# Nanobody variants against a RelE/StbE family toxin

The target was a bacterial addiction module toxin of the RelE/StbE family.

Target sequence: MLEIELKKKFTKDLKKYILNQKIELEVFDLVVENLRNQIPLDKRFKDHALSGTYKGCRECHIKPDVLLVYRVKDNVLTLVRLGSHSELF

Starting nanobody (VHH) binder, numbered sequentially along the chain: QVQLQESGGGLVQPGGSLRLSCAASGFPLILYFMSWVRQAPGEGREWVSTIEGSDGYTYYADSVEGRFTIARDNVKNTLYLLMDSLKSDDTAVYYCARILFGAIRGNYDYWGQGTQVTVSS

Predicted complex (target, then binder):
Amino acid sequence: MLEIELKKKFTKDLKKYILNQKIELEVFDLVVENLRNQIPLDKRFKDHALSGTYKGCRECHIKPDVLLVYRVKDNVLTLVRLGSHSELF
Amino acid sequence: QVQLQESGGGLVQPGGSLRLSCAASGFPLILYFMSWVRQAPGEGREWVSTIEGSDGYTYYADSVEGRFTIARDNVKNTLYLLMDSLKSDDTAVYYCARILFGAIRGNYDYWGQGTQVTVSS
Repeated sequence: MLEIELKKKFTKDLKKYILNQKIELEVFDLVVENLRNQIPLDKRFKDHALSGTYKGCRECHIKPDVLLVYRVKDNVLTLVRLGSHSELF
Repeated sequence: QVQLQESGGGLVQPGGSLRLSCAASGFPLILYFMSWVRQAPGEGREWVSTIEGSDGYTYYADSVEGRFTIARDNVKNTLYLLMDSLKSDDTAVYYCARILFGAIRGNYDYWGQGTQVTVSS
């Protein structure tokens, strides 16, 4: 089971999405639990590697317009950002 | 499935100590504010303590400050309440609860089953 690191910007992203009721927490919890246990995500989450600004990171879709940007390295799951494509790119 | 399971309660004499545990499954504790809340016989629920998610700041009710310590083990995904200098007024069922968002207390979306703490001579 991976250790979890949270970037400060991710913590702010998550708080905003929870307060505005823009995220399904059961789905978010499931995705993060799968990632920290290194369980492959279901295809519906469209998990894939990123390039450019987020090179070395991956993204998945909590829902179509809510993206989780994360990284796995050295037994650590780092949660980097949460938001829409336009907010993050 | 989100689940919270408390343990570690028991009978203790005044001035004694206990450590309560709350094993969480289905979500990482570090993502959420977590609280201990207690309910004495015939009383409403009373907020005891909260630990913030990633930042880990801690908050305490005036009645327990200086005697109780909330702690979290992110590897074991377990919340603790370390209770020292126990008094008869601390007798209650102790619950751990998940706060839906950044409030110090209230807006709890999941609760454990509770563990009984009894302080008597």

All structures and changes in binding were computational predictions, and none was checked by measurement.

## I30F

The starting design served as the first lead. In its CDR1 loop, I30 rested against target I4. The I30F variant was predicted to be the weaker binder and was set aside. It could not be placed reliably on the target; the aromatic ring may have fitted poorly beside I4.

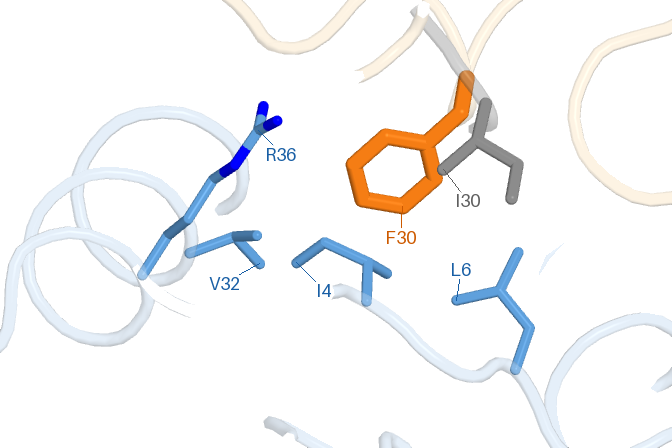
I30F near target I4, L6, V32 and R36, with the old side chain in gray, the new one in orange and target residues in blue. In every panel, a dashed line is a polar contact in that particular model; the text follows the consensus of the predictions, so the two can differ.

## R98N

In the binder's CDR3, R98 formed a salt bridge with target D29. R98N was a predicted setback and was dropped. No dependable complex emerged, but a short, neutral asparagine presumably could not replace the charge pair.

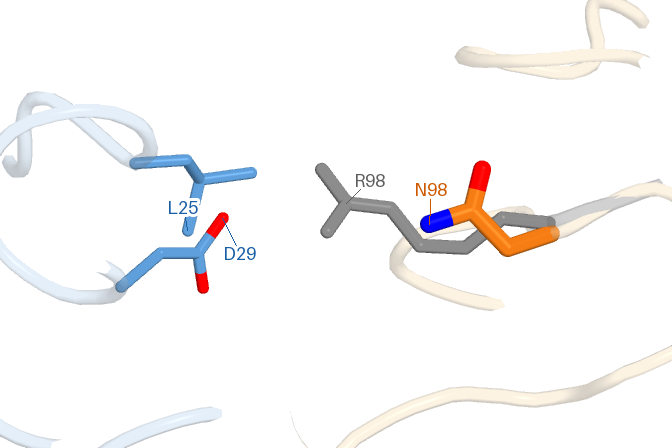
R98N overlaid on the earlier design's pose, with target L25 and D29.

## F101P

Binder F101, also in CDR3, lay against the target's helical residues I18 and L19. In the calculations, F101P helped binding, and this variant became the current lead. Proline kept the contact with I18 and touched target K15 in place of L19. Its compact ring may have suited the helix surface, or it may have stiffened the loop in a useful shape.

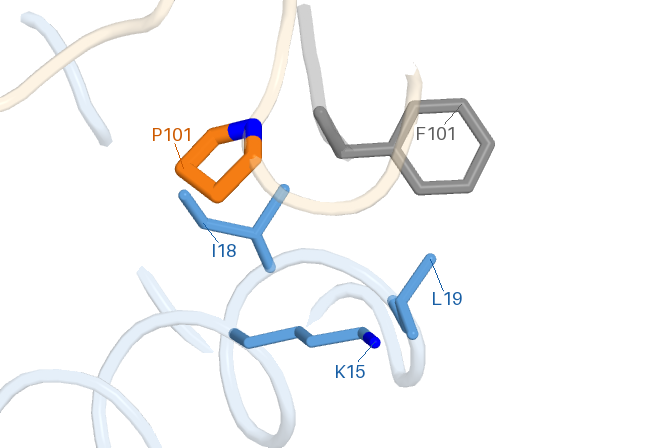
F101P beside target K15, I18 and L19.

## F27R

Binder F27 in CDR1 leaned on target D29. With F27R, binding was expected to fall far below that of the current lead, which was retained. The binding geometry was uncertain. Although arginine could in principle pair with aspartate, the phenyl ring may have mattered more for packing or for supporting CDR1.

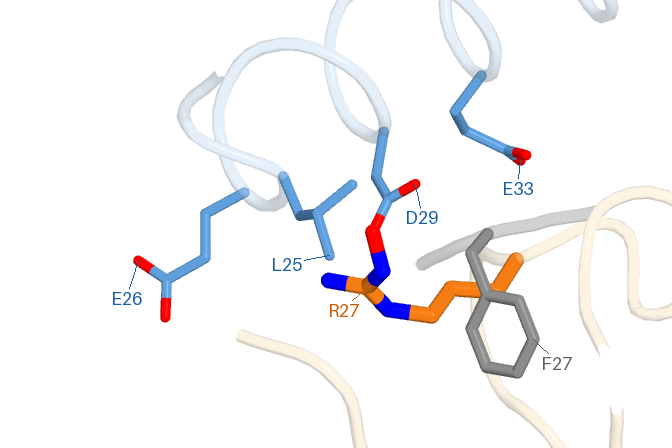
F27R with target L25, E26, D29 and E33.

## L31D

Binder L31 in CDR1 sat among target L6, F28 and V32. Versus the current lead, the L31D variant was predicted to bind far more weakly and was discarded. The model gave no trustworthy pose. Burying a carboxylate among these hydrophobic side chains would probably cost it its hydration without supplying a partner.

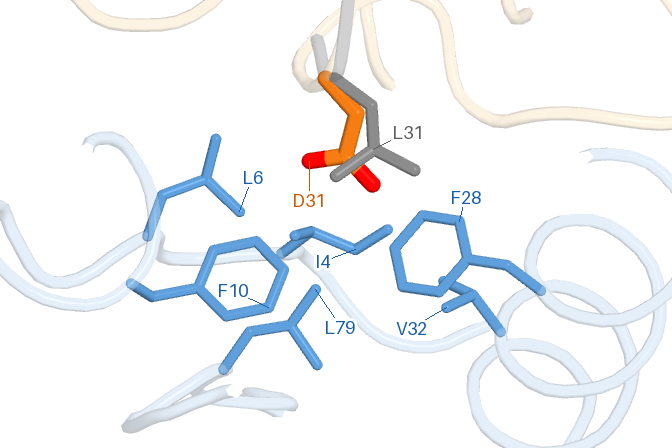
L31D superimposed on the earlier pose, with target residues including L6, F10, F28 and V32.

## P28W/L31F/R98K

Binder P28 in CDR1 touched target I4, V32, E33 and R36, binder L31 occupied the hydrophobic patch, and binder R98 paired with target D29. P28W/L31F/R98K was computed to be a major setback and was not kept. Its contacts could not be established. The larger rings may have crowded the interface, and lysine may have paired less well than arginine, but these effects were not separable.

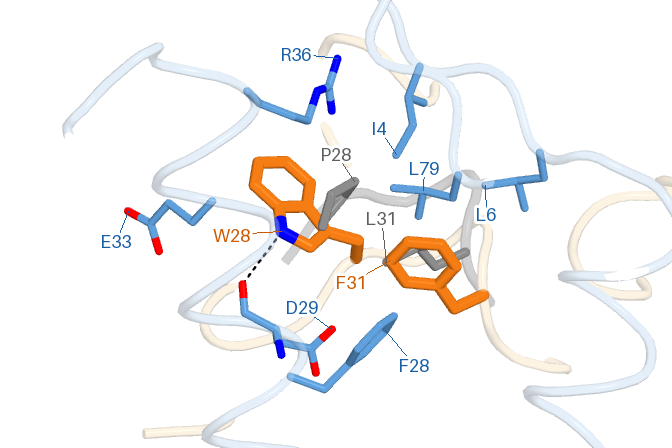
L31F and P28W with target residues including I4, L6, F28 and R36.

## Y32N

Binder Y32 in CDR1 both packed against target D29 and hydrogen-bonded to it. Y32N greatly hurt modelled binding, so tyrosine stayed. No reliable arrangement was found. Asparagine can form hydrogen bonds too, but it probably lacked the reach and packing surface of tyrosine.

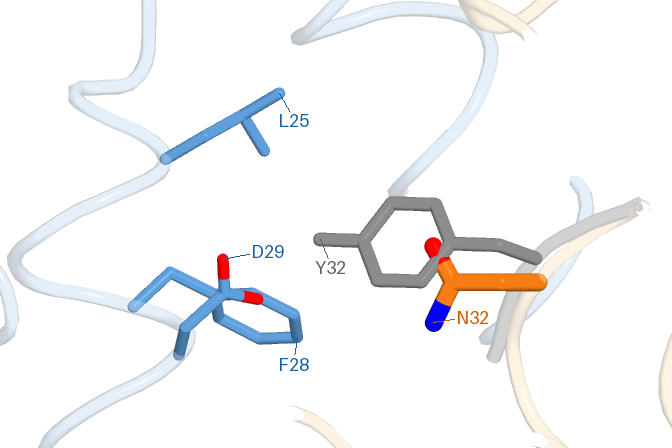
Y32N laid onto the earlier pose, beside target L25, F28 and D29.

## R98T

R98T replaced the binder arginine that paired with target D29. Binding was expected to decrease sharply relative to the current lead, and the mutation was rejected. The variant's placement was unresolved. Like asparagine, threonine is short and uncharged, which again pointed to loss of the salt bridge.

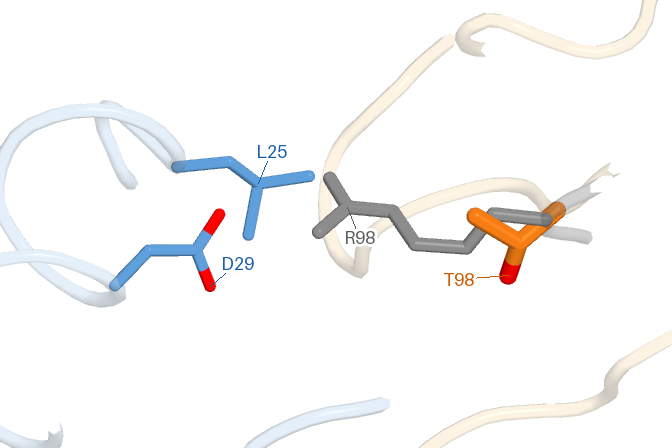
R98T overlaid on the earlier pose, with target L25 and D29.

## I30T

I30T altered the binder residue resting on target I4. This variant was predicted to be a much weaker binder than the current lead and was dropped. No credible complex was obtained. Threonine keeps the branching of isoleucine but is smaller and more polar, so this result and I30F together suggested a need for both hydrophobicity and a suitable shape.

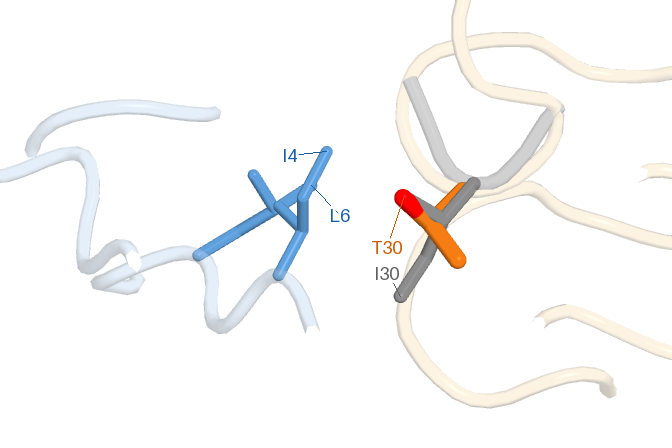
I30T superimposed on the earlier pose, near target I4 and L6.

## S54L

In the binder's CDR2, S54 contacted target L6. S54L was a predicted setback and was not adopted. The new side chain could not be located with confidence. Leucine is chemically suited to a hydrophobic neighbour, but there may have been too little room for it.

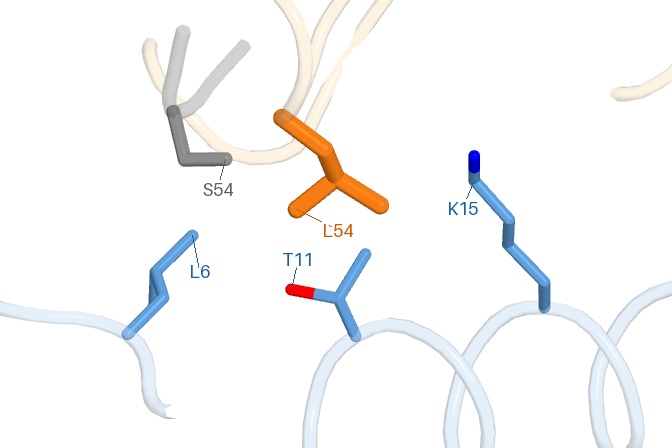
S54L with target L6, T11 and K15.

## R98S

R98S put serine in place of the binder's salt-bridge partner for target D29. It severely hurt computed binding, and arginine was retained. Although the pose was uncertain, three neutral replacements had now lost ground, consistent with a need for a long, positively charged side chain.

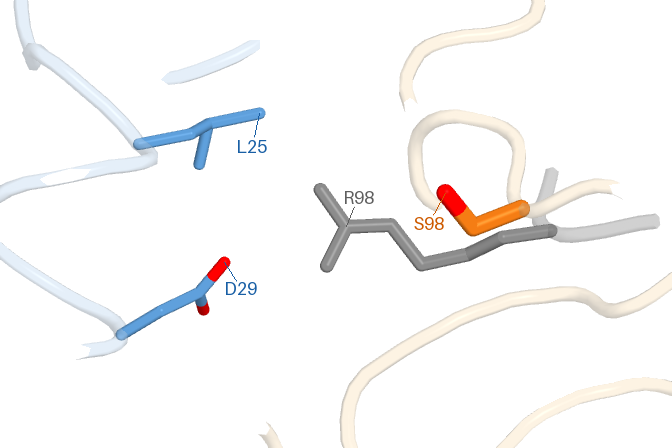
R98S near target L25 and D29.

## G26K/F27H/L100Y

In the binder's CDR1, G26 grazed target D29 and E33 while F27 lay against D29; in its CDR3, L100 contacted target I18. With G26K/F27H/L100Y, binding was expected to decrease, so the current lead stood. Without a dependable structure, contacts could not explain the loss, and no single mutation could be blamed.

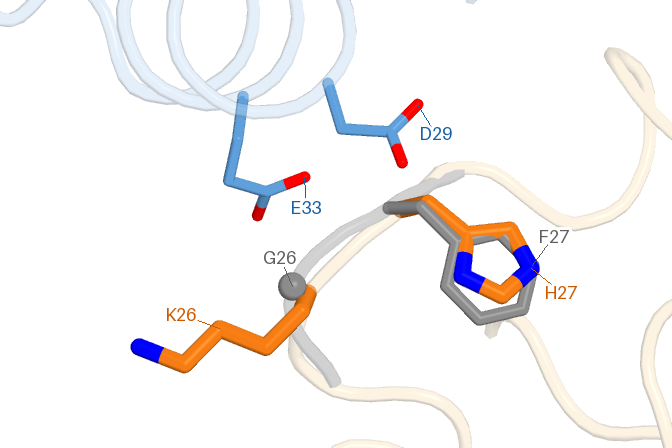
F27H and G26K beside target D29 and E33.

## P28Q

Binder P28 was nestled against target I4, V32, E33 and R36. The P28Q variant was predicted to be the stronger binder and became the current lead, carrying F101P with it.

Glutamine gave up the V32 contact but still packed against target I4 and R36, and it hydrogen-bonded to E33 and R36. Its amide can both donate and accept hydrogen bonds, which probably suited these oppositely charged neighbours. Binder I30 also gained contact with target L6, and binder L31 with target F10, suggesting that CDR1 had settled more closely.

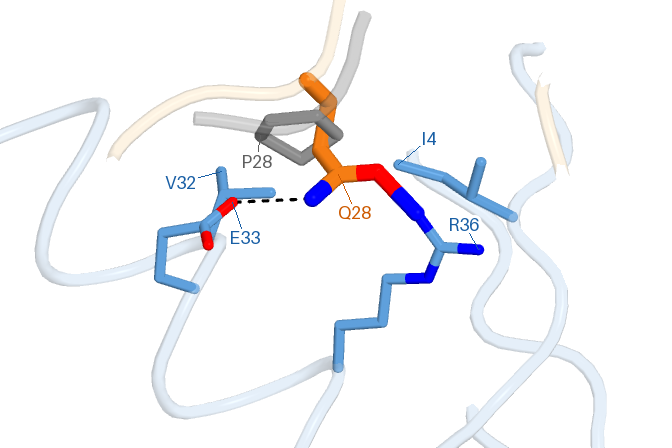
P28Q among target I4, V32, E33 and R36.

## F27H/I30L/Y32R

Binder F27 touched target D29, binder I30 touched target I4 and L6, and binder Y32 lay against target L25 and D29, hydrogen-bonding to the latter. F27H/I30L/Y32R was modelled as a large setback and was discarded. No convincing pose resulted. Changing three interface residues at once may have disrupted CDR1 packing, though their individual effects were unknown.

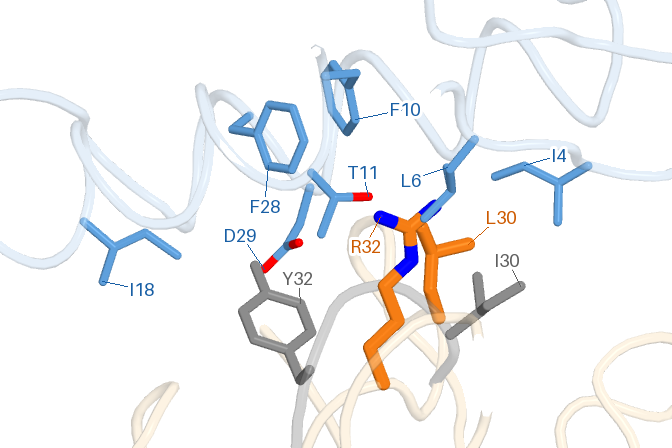
Y32R and I30L laid onto the earlier pose, with target residues including I4, L6, I18 and D29.

## F33D/G53S/S54G

Binder F33 in CDR1 and G53 in CDR2 had no persistent contact with the target, while binder S54 touched target L6. F33D/G53S/S54G greatly helped predicted binding, and all three mutations joined P28Q and F101P in the current lead.

Binder D33 formed a salt bridge with target K15. Binder S53 only brushed target T11 and K15, as binder G54 did target L6 and T11. Elsewhere, binder L31 picked up target V32, and binder Y32 reached target I18. The new charge pair was a plausible contributor, and moving the glycine may have let CDR2 adjust, but no variant isolated either effect.

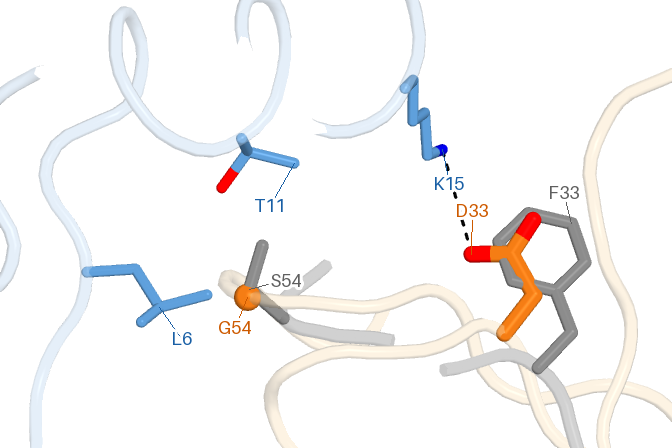
S54G and F33D with target L6, T11 and K15.

## Y32L

Binder Y32 now packed against target I18, L25 and D29 and kept its hydrogen bond to D29. With Y32L, binding was expected to drop steeply relative to the current lead, and the mutation was rejected.

Leucine only skimmed target I18 and L25 and made no hydrogen bond. Binder L31 also lost contact with target L14, and binder L100 with target I18. Since neither polar asparagine nor hydrophobic leucine substituted for it, tyrosine probably contributed through both its ring and its hydroxyl.

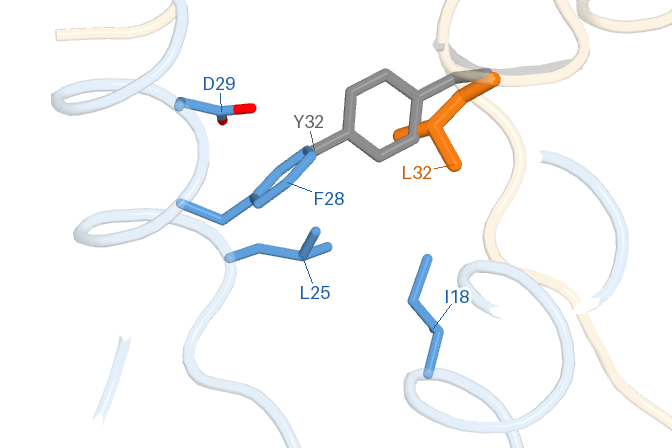
Y32L beside target I18, L25, F28 and D29.

## Q28F/I30L/Y32N

Binder Q28 hydrogen-bonded to target E33 and R36, binder I30 covered target I4 and L6, and binder Y32 spanned target I18, L25 and D29. Q28F/I30L/Y32N was a severe predicted setback and was not carried forward. Its binding mode remained undetermined. Phenylalanine cannot make the side-chain hydrogen bonds of glutamine, and Y32N alone had been damaging in an earlier lead, so either could have contributed. The effect of I30L was unknown.

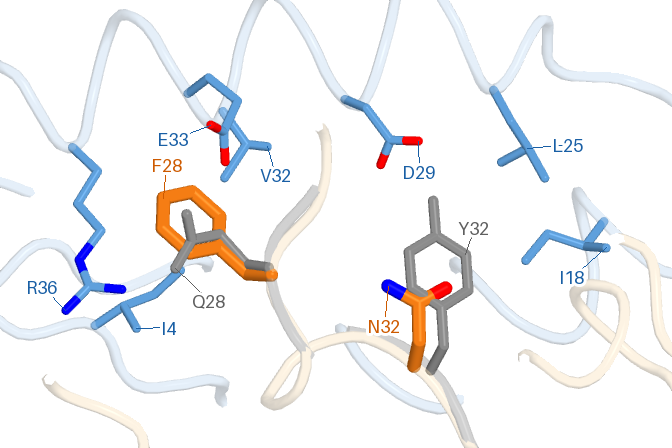
Q28F and Y32N overlaid on the earlier pose, with target residues including L25, D29, E33 and R36.

## Q28T/I30R/D33G

Binder Q28 engaged target I4, E33 and R36, binder I30 rested on target I4 and L6, and binder D33 paired with target K15. Q28T/I30R/D33G greatly hurt computed binding, leaving the current lead in place.

Threonine kept its contacts with target I4 and R36 but lost the hydrogen bond to E33. Arginine packed only against target L6, and glycine removed the salt bridge. Binder L31 lost target V32, binder Y32 lost target I18, and binder N74, in the framework, lost a backbone hydrogen bond to target R36. The decline probably reflected several of these losses together.

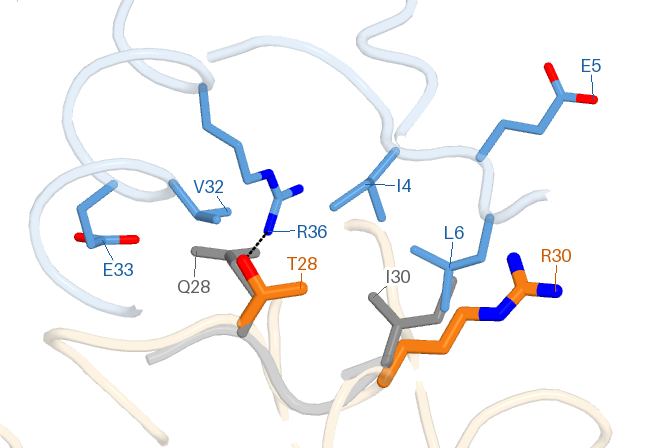
Q28T and I30R with target residues including I4, L6, E33 and R36.

## L31N

Binder L31 was surrounded by target L6, F10, L14, F28 and V32. Versus the current lead, the L31N variant was predicted to be a far weaker binder and was dropped. Asparagine made no lasting contact with the target, and the nanobody adopted a different pose. Together with L31D, this suggested that the patch disfavored polar side chains, whether charged or neutral.

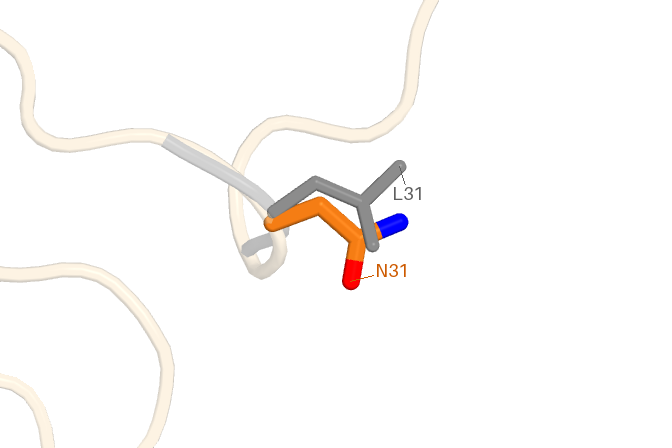
L31N with the previous binder laid onto the variant's pose and no target residue near enough to be drawn.

## P28Q/F33D/G53S/S54G/F101P

The best design overall carried these five mutations. It was predicted to bind far better than the starting nanobody, and its interface was modelled with confidence.

Final sequence: QVQLQESGGGLVQPGGSLRLSCAASGFQLILYDMSWVRQAPGEGREWVSTIESGDGYTYYADSVEGRFTIARDNVKNTLYLLMDSLKSDDTAVYYCARILPGAIRGNYDYWGQGTQVTVSS

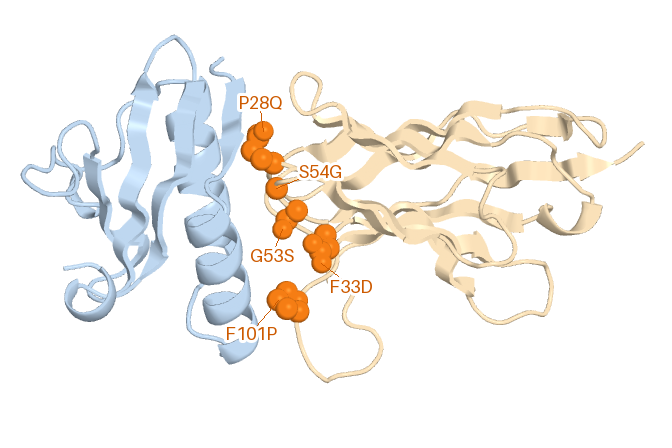
The final complex, with the target in pale blue, the binder in pale orange and side chains that differ from the start as orange spheres.

The predictions favored a binder that set CDR1 against the target's hydrophobic patch. Leucine at binder position 31 filled the centre, among target L6, F10, L14, F28 and V32, while isoleucine at 30 covered the target's strand residues I4 and L6. Tyrosine at 32 combined packing against target I18 and L25 with a hydrogen bond to target D29, which binder F27 also touched. In CDR3, L100 contacted target I18 and L25, and a compact proline at 101 lay against target K15 and I18.

Around this core, the predictions favored partners for the target's charged residues: arginine at binder position 98 for D29, and glutamine at 28 for E33 and R36. Aspartate at 33 paired with target K15, although its benefit was seen only together with G53S/S54G.

The changes to avoid in the binder were polar residues at 31, short neutral residues at 98, phenylalanine or threonine at 30, arginine at 27, leucine at 54, and replacements at 32 that gave up the tyrosine ring and hydroxyl. Each lowered predicted binding on its own.